# A nanobody against a Burkholderia helix-turn-helix protein

The starting design is a nanobody that sits against a helix-turn-helix domain-containing protein from the Burkholderia cepacia complex, using all three CDRs and part of its framework. The target sequence may cover just one domain. All structures and outcomes here are computed, and none has been tested by experiment.

Target sequence: MVFLAHPEWPLRESVRHLKKTMRLTSAEMAKLAGVSTKTIQDIEQGRSDGTVQTMNRIFGMLGLKLGVVRQNG

Starting nanobody: QVQLVESGGGLVQPGRSLRLSCAASGYTFSFNLMAWYRQAPGKQRELVASIIYLGNTAYADSVKGRFTISRDNGKNTVYLQMNSLKPEDTAVYYCNVGLGLYWGQGTQVTVSS

Backbone model:
């Protein structure tokens, strides 16, 4: 998973990459994550940053979650 | 290391059913996303059905209403019930688990008169 090697990417890029890698449509990803298709599309297209809860649902499909890291690393 | 054992493929007539199974094993095996993909000759591999640990599912439009994905978390096994099979469902079906990193050898499904 390339996005794990790129923590500097905006989360929307990581969502796009995950969707492409798994060959999911926006509707399929939405169903798996338990969010609306519009939510996925807005994040992908930069119309929304998404909530922490939404991002945790998306990346939770892979057993991942958002966390807090030191800023100087 | 993850190991996948796919089974249940075969040759069937149109309108018939098959059930595919994929048993996953590995030391660090905690699979949230399990999925079935298929690849017909000369085509790109496509997602057929997917399921997460909590049971949410997603299906390709071409199989909605005919295919059902399910999982047994106690056995780390994912199933694909394929009903009302059509010739266009002919493909090698692959199980995918564990962040999309591992693919089985696949099981052939052929739907033909």

Residues are numbered sequentially along each chain, without an antibody numbering scheme.

The binder's CDR2 gathers around target Leu32, which meets Ser50, Ile52, Asn56 and Ala58. In CDR1, binder Leu33 rests on target Met22 and forms a backbone hydrogen bond with target Met61, while binder Asn32 lies against target Leu62. CDR3 places Leu99 on the target's Met1 and Leu62. From the framework, Tyr37 and Arg45 hydrogen-bond to target Met22 and Arg23, respectively, and Leu47 covers target Leu24.

Each candidate edits the binder and is compared with the baseline, the best design so far.

## CDR2 around target Leu32

What does S50R do to the interface?

The modelled interface deteriorates sharply. Binder Ser50 sits against target Leu32, but with arginine the binder has no reliable placement. A long, charged side chain probably fits poorly where a small one meets a hydrophobic surface.

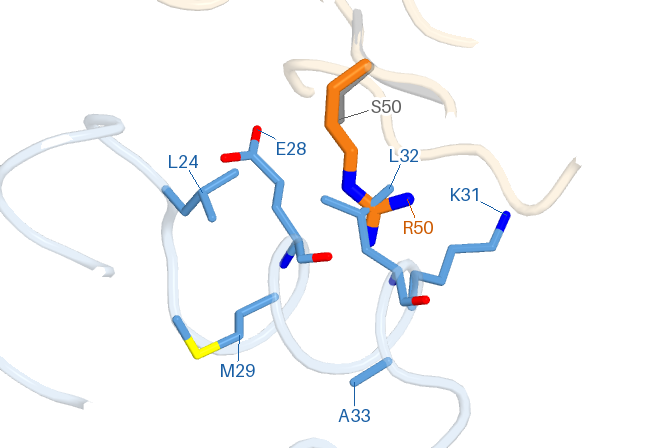
S50R is laid onto the baseline pose near target Leu24, Glu28 and Leu32, with the old side chain gray, the new one orange and target residues blue. In every panel, a dashed line is a polar contact in that particular model; a bond that most other predictions lack is treated as absent in the text.

How does T57W fare?

Predicted binding is reduced. Binder Thr57 only grazes target Lys31 and Leu32, and the tryptophan candidate has no dependable pose. The large ring may disturb the neighbouring CDR2 residues that make firmer contact.

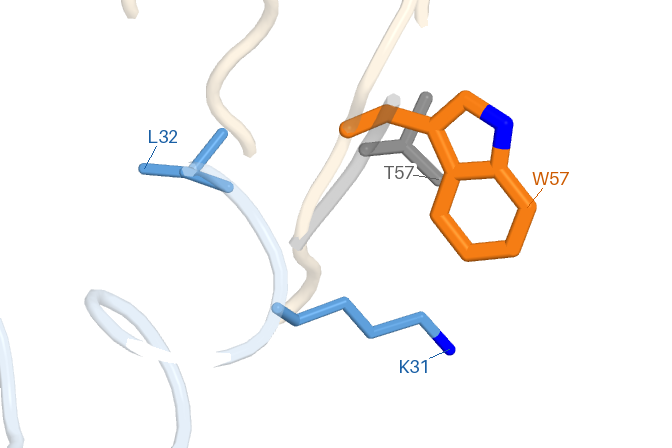
T57W is shown with target Lys31 and Leu32.

What comes of I51M?

This candidate is inferior by the score. Binder Ile51 has only marginal contact with target Leu32, and with methionine the pose becomes uncertain. The contacts explain little, though this position usually faces a nanobody's core, where a more flexible chain might support CDR2 less well.

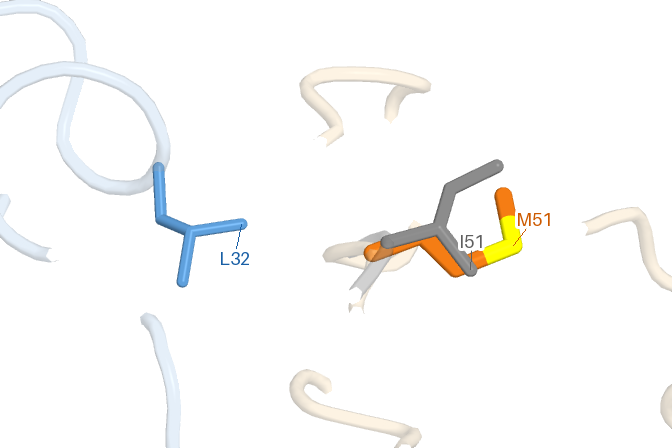
I51M is shown with target Leu32.

## The CDR loops along the hydrophobic face

What happens with N32I in CDR1?

The modelled interface deteriorates. Binder Asn32 lies against target Leu62, so a hydrophobic replacement looks reasonable, yet isoleucine yields no trustworthy pose. The shape or polar amide of asparagine may matter more here than added hydrophobic surface.

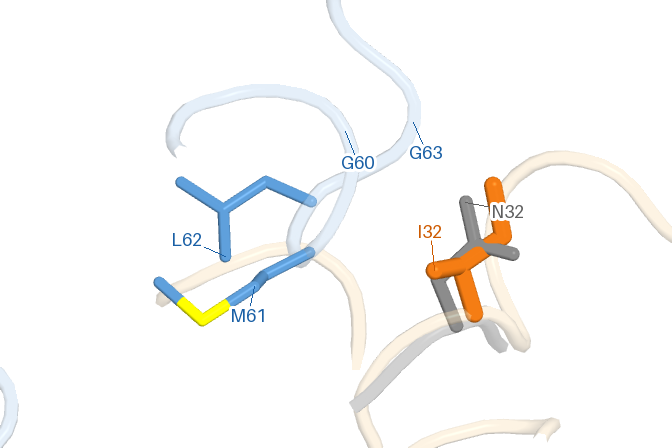
N32I is shown beside target Gly60, Met61, Leu62 and Gly63.

What is the effect of A58D+Y59N?

Predicted binding is greatly reduced. In the baseline, binder Ala58 fits against target Glu28 and Leu32, while binder Tyr59 just brushes Glu28. The candidate cannot be placed with confidence. Aspartate would bring a negative charge beside the target's glutamate, a plausible cause, but neither edit is tested alone.

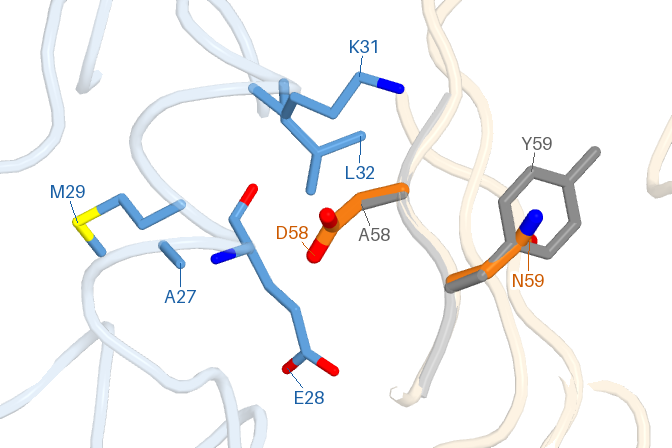
A58D+Y59N is laid onto the baseline pose near target Glu28, Lys31 and Leu32.

How does N56F+L99I compare?

It is far inferior by the score. Binder Asn56 rests on target Leu32 and hydrogen-bonds to its backbone, and binder Leu99 meets target Met1 and Leu62. No convincing pose survives the pair. Phenylalanine has no side-chain group for that bond, and isoleucine branches closer to the backbone than leucine, so either could contribute.

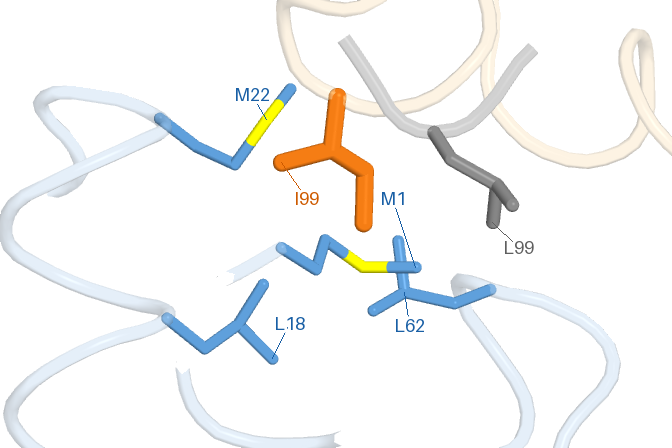
L99I is laid onto the baseline pose among target Met1, Leu18, Met22 and Leu62.

What does N32D do?

Predicted binding falls steeply. Aspartate is nearly the same shape as binder Asn32, but the contact with target Leu62 gives way to an unsettled pose. The edit adds charge and removes a hydrogen-bond donor, suggesting that shape alone is not enough here.

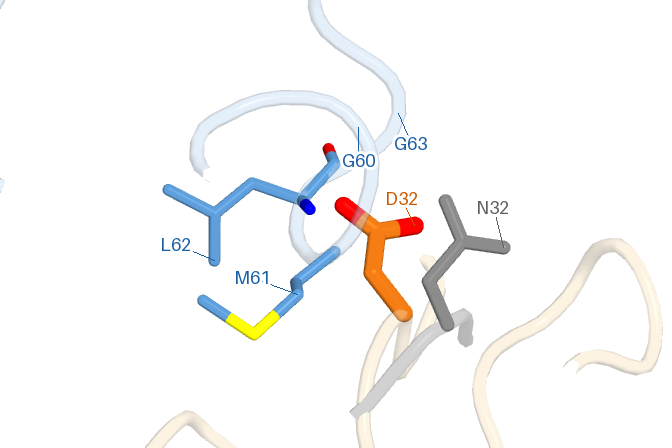
N32D is shown beside target Gly60, Met61, Leu62 and Gly63.

What follows from N56V+Y59H?

The modelled interface deteriorates markedly, leaving no reliable pose. Valine's side chain cannot reproduce the hydrogen bond from binder Asn56 to the backbone of target Leu32, and histidine replaces a tyrosine that scarcely reaches target Glu28. Loss of that bond would fit both candidates edited at position 56, although each carries a second edit.

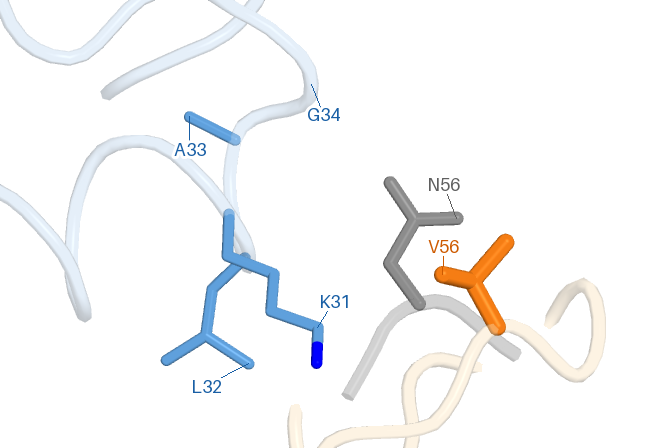
N56V is shown near target Lys31, Leu32, Ala33 and Gly34.

Where does N32L leave the design?

It ends up far inferior by the score. Leucine branches at the same point as binder Asn32 and might seem suited to target Leu62, but the pose is again doubtful. Taken with isoleucine and aspartate, this suggests that the position favors a neutral, polar amide.

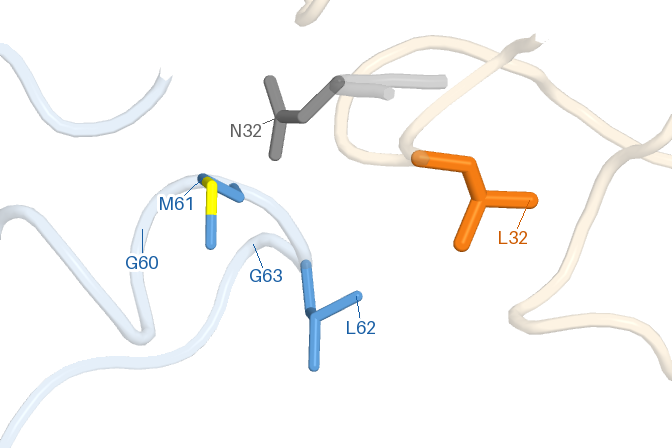
N32L is shown beside target Gly60, Met61, Leu62 and Gly63.

How much does L33I change?

Predicted binding is much reduced. Binder Leu33 rests on target Met22 and pairs its backbone with that of target Met61, whereas the isoleucine candidate finds no secure placement. Moving the branch next to the backbone may upset both the packing and the hydrogen bond, even though the side chain stays hydrophobic.

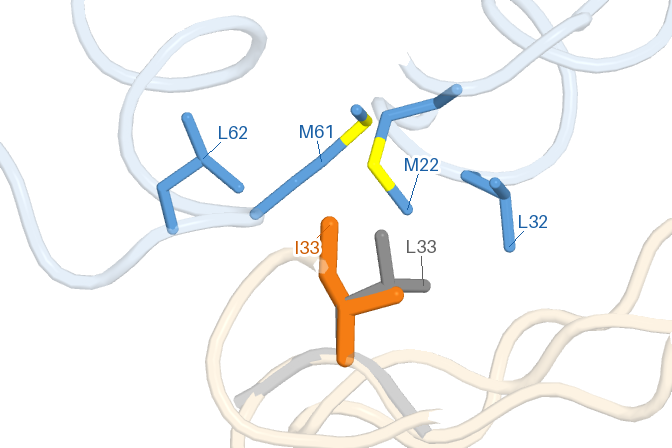
L33I is laid onto the baseline pose among target Met22, Leu32, Met61 and Leu62.

## The base of CDR3 and the CDR2 strand

What does N96E bring?

The modelled interface deteriorates severely. Binder Asn96 makes only glancing contact with target Met22, and glutamate leaves the pose unresolved. So faint a contact explains little, but a longer, charged side chain may be costly beside this hydrophobic patch.

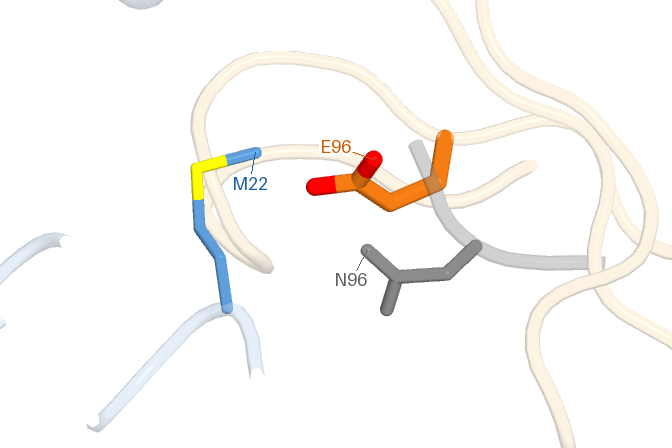
N96E is shown with target Met22.

What is the result of S50D?

The candidate is far inferior by the score. Binder Ser50 meets target Leu32, while aspartate gives no credible pose. Since both a positive and a negative replacement do badly, the position probably favors something small and uncharged.

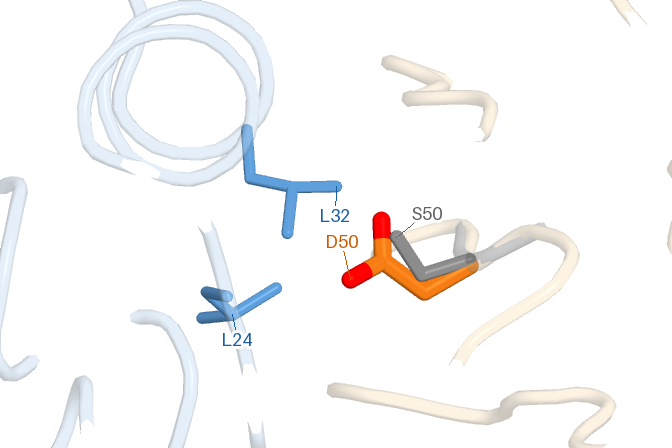
S50D is laid onto the baseline pose near target Leu24 and Leu32.

How does I52Y turn out?

Predicted binding is reduced. Binder Ile52 spans target Leu32 and Met61, and with tyrosine the binder's placement is uncertain. A compact aliphatic side chain may fit between them better than a long, rigid ring.

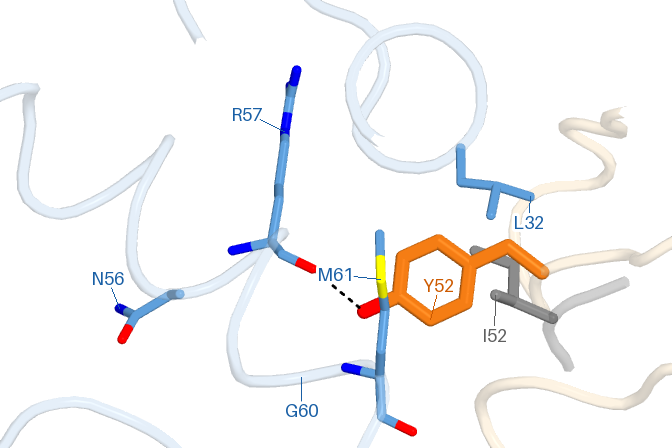
I52Y is shown near target Leu32, Arg57, Gly60 and Met61.

## CDR2 and the edge of the interface

What happens with T57S?

The modelled interface improves, and T57S enters the baseline. Binder Ser57 grazes target Lys31 and Leu32 just as threonine does. The new contacts appear elsewhere, with binder Leu99 now reaching target Leu18 and Met22. Removing a methyl group may let the binder settle differently, and a preference for a small residue would also fit the tryptophan result.

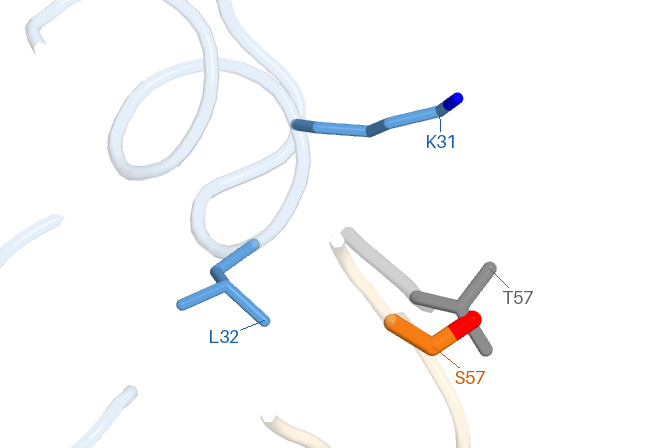
T57S is shown with target Lys31 and Leu32.

What does Y59N+L101E do?

Predicted binding is improved, so both edits are carried forward. Binder Asn59, like the tyrosine, hardly reaches target Glu28. In CDR3, the faint contact between binder Leu101 and target Met1 becomes a hydrogen bond from Glu101 to that residue's backbone, for which a carboxylate is a good acceptor. The bond may help, but the two edits cannot be separated. Y59N is tolerated here, which points suspicion toward A58D in the earlier pair.

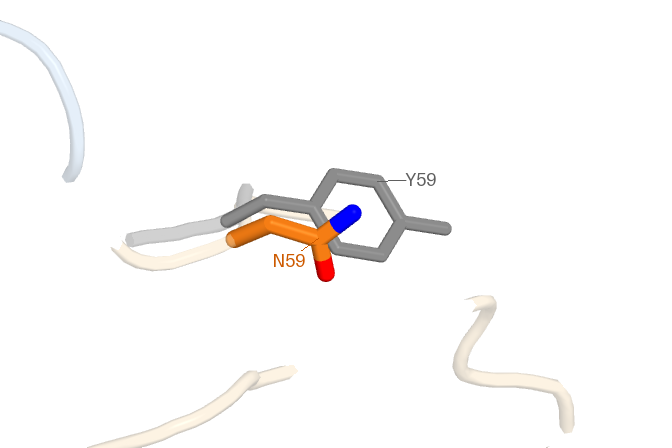
Y59N is shown, with no target residue close enough to be drawn.

How does N32V+I52W fare?

The modelled interface deteriorates sharply. In this baseline, binder Asn32 lies against target Leu62 and Gly63, and binder Ile52 against target Leu32 and Met61. The candidate has no dependable pose. Losing the amide and adding an aromatic ring each echo an earlier setback, but their shares in this one are unknown.

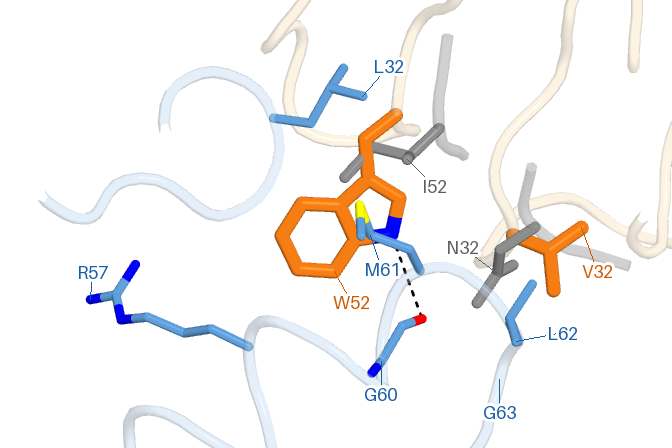
N32V+I52W is shown near target Leu32, Met61, Leu62 and Gly63.

## The CDR1 and CDR3 loops

What comes of S30L?

It is superior by the score and joins the baseline. Neither serine nor leucine at binder position 30 touches the target consistently, so the contacts do not explain the gain. An effect on the shape of CDR1 is possible.

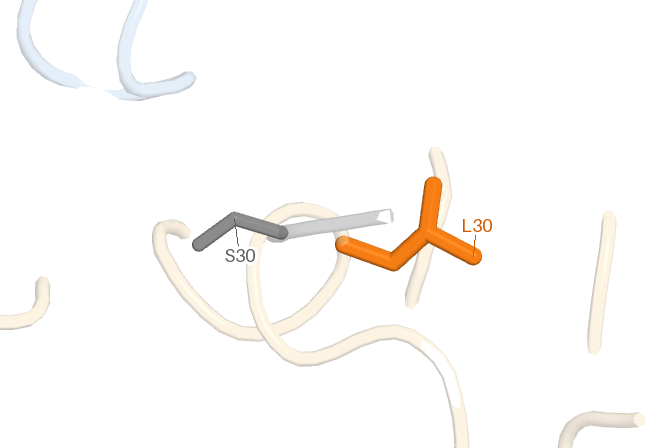
S30L is shown, with no target residue near enough to be drawn.

What is the effect of G98V?

Predicted binding is improved, and the edit is kept. Binder Gly98 has no lasting contact, whereas Val98 nestles against target Met1, Met22 and Leu62. Meanwhile, binder Leu99 loses its contacts with target Met1, Phe3 and Leu18. Valine appears to take over the hydrophobic patch from its neighbour, and it may also stiffen CDR3.

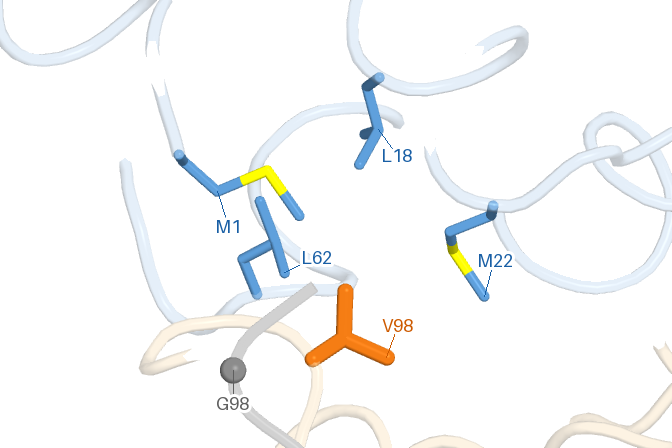
G98V is shown among target Met1, Leu18, Met22 and Leu62.

## The resulting design

The best design overall carries S30L+T57S+Y59N+G98V+L101E. It is far superior to the start by the score, and its interface is predicted with confidence.

Final nanobody: QVQLVESGGGLVQPGRSLRLSCAASGYTFLFNLMAWYRQAPGKQRELVASIIYLGNSANADSVKGRFTISRDNGKNTVYLQMNSLKPEDTAVYYCNVVLGEYWGQGTQVTVSS

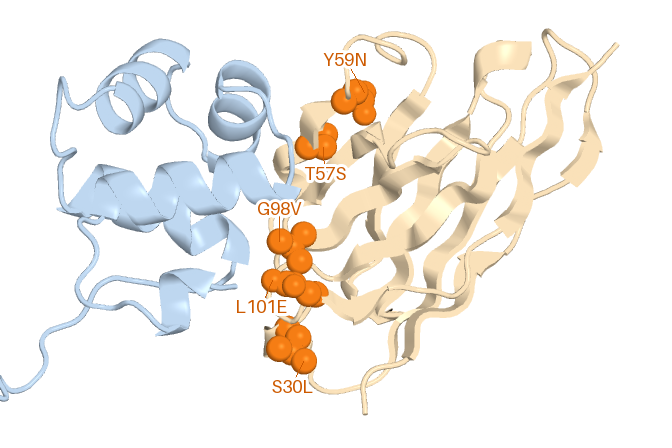
The whole final complex is shown with the target pale blue, the binder pale orange and the side chains that differ from the start as orange spheres.

## What this target wants from a binder

The predictions favor close hydrophobic packing, held in register by hydrogen bonds to the target's backbone. Around target Leu32, they favor a small, uncharged Ser50, an aliphatic Ile52, a hydrogen-bonding Asn56 and a compact Ala58 on the binder, though the evidence for the last two comes from paired edits.

On the patch formed by target Met22, Met61 and Leu62, the favored binder residues are Leu33 with its backbone bond, the neutral amide of Asn32, and the small hydrophobic Val98. At the edge, binder Glu101 bonds to the backbone of target Met1. The framework's Tyr37, Arg45 and Leu47 hold their contacts in the final design, but no candidate tests them.

The predictions argue against charge at binder positions 32, 50 and 96, and probably 58. They also disfavor large rings at 52 and 57, hydrophobic replacements for Asn32, and even the conservative edits L33I and I51M. Every edit carried forward falls at a position with little or no initial contact, so the predictions favor preserving the established contacts and refining the residues around them.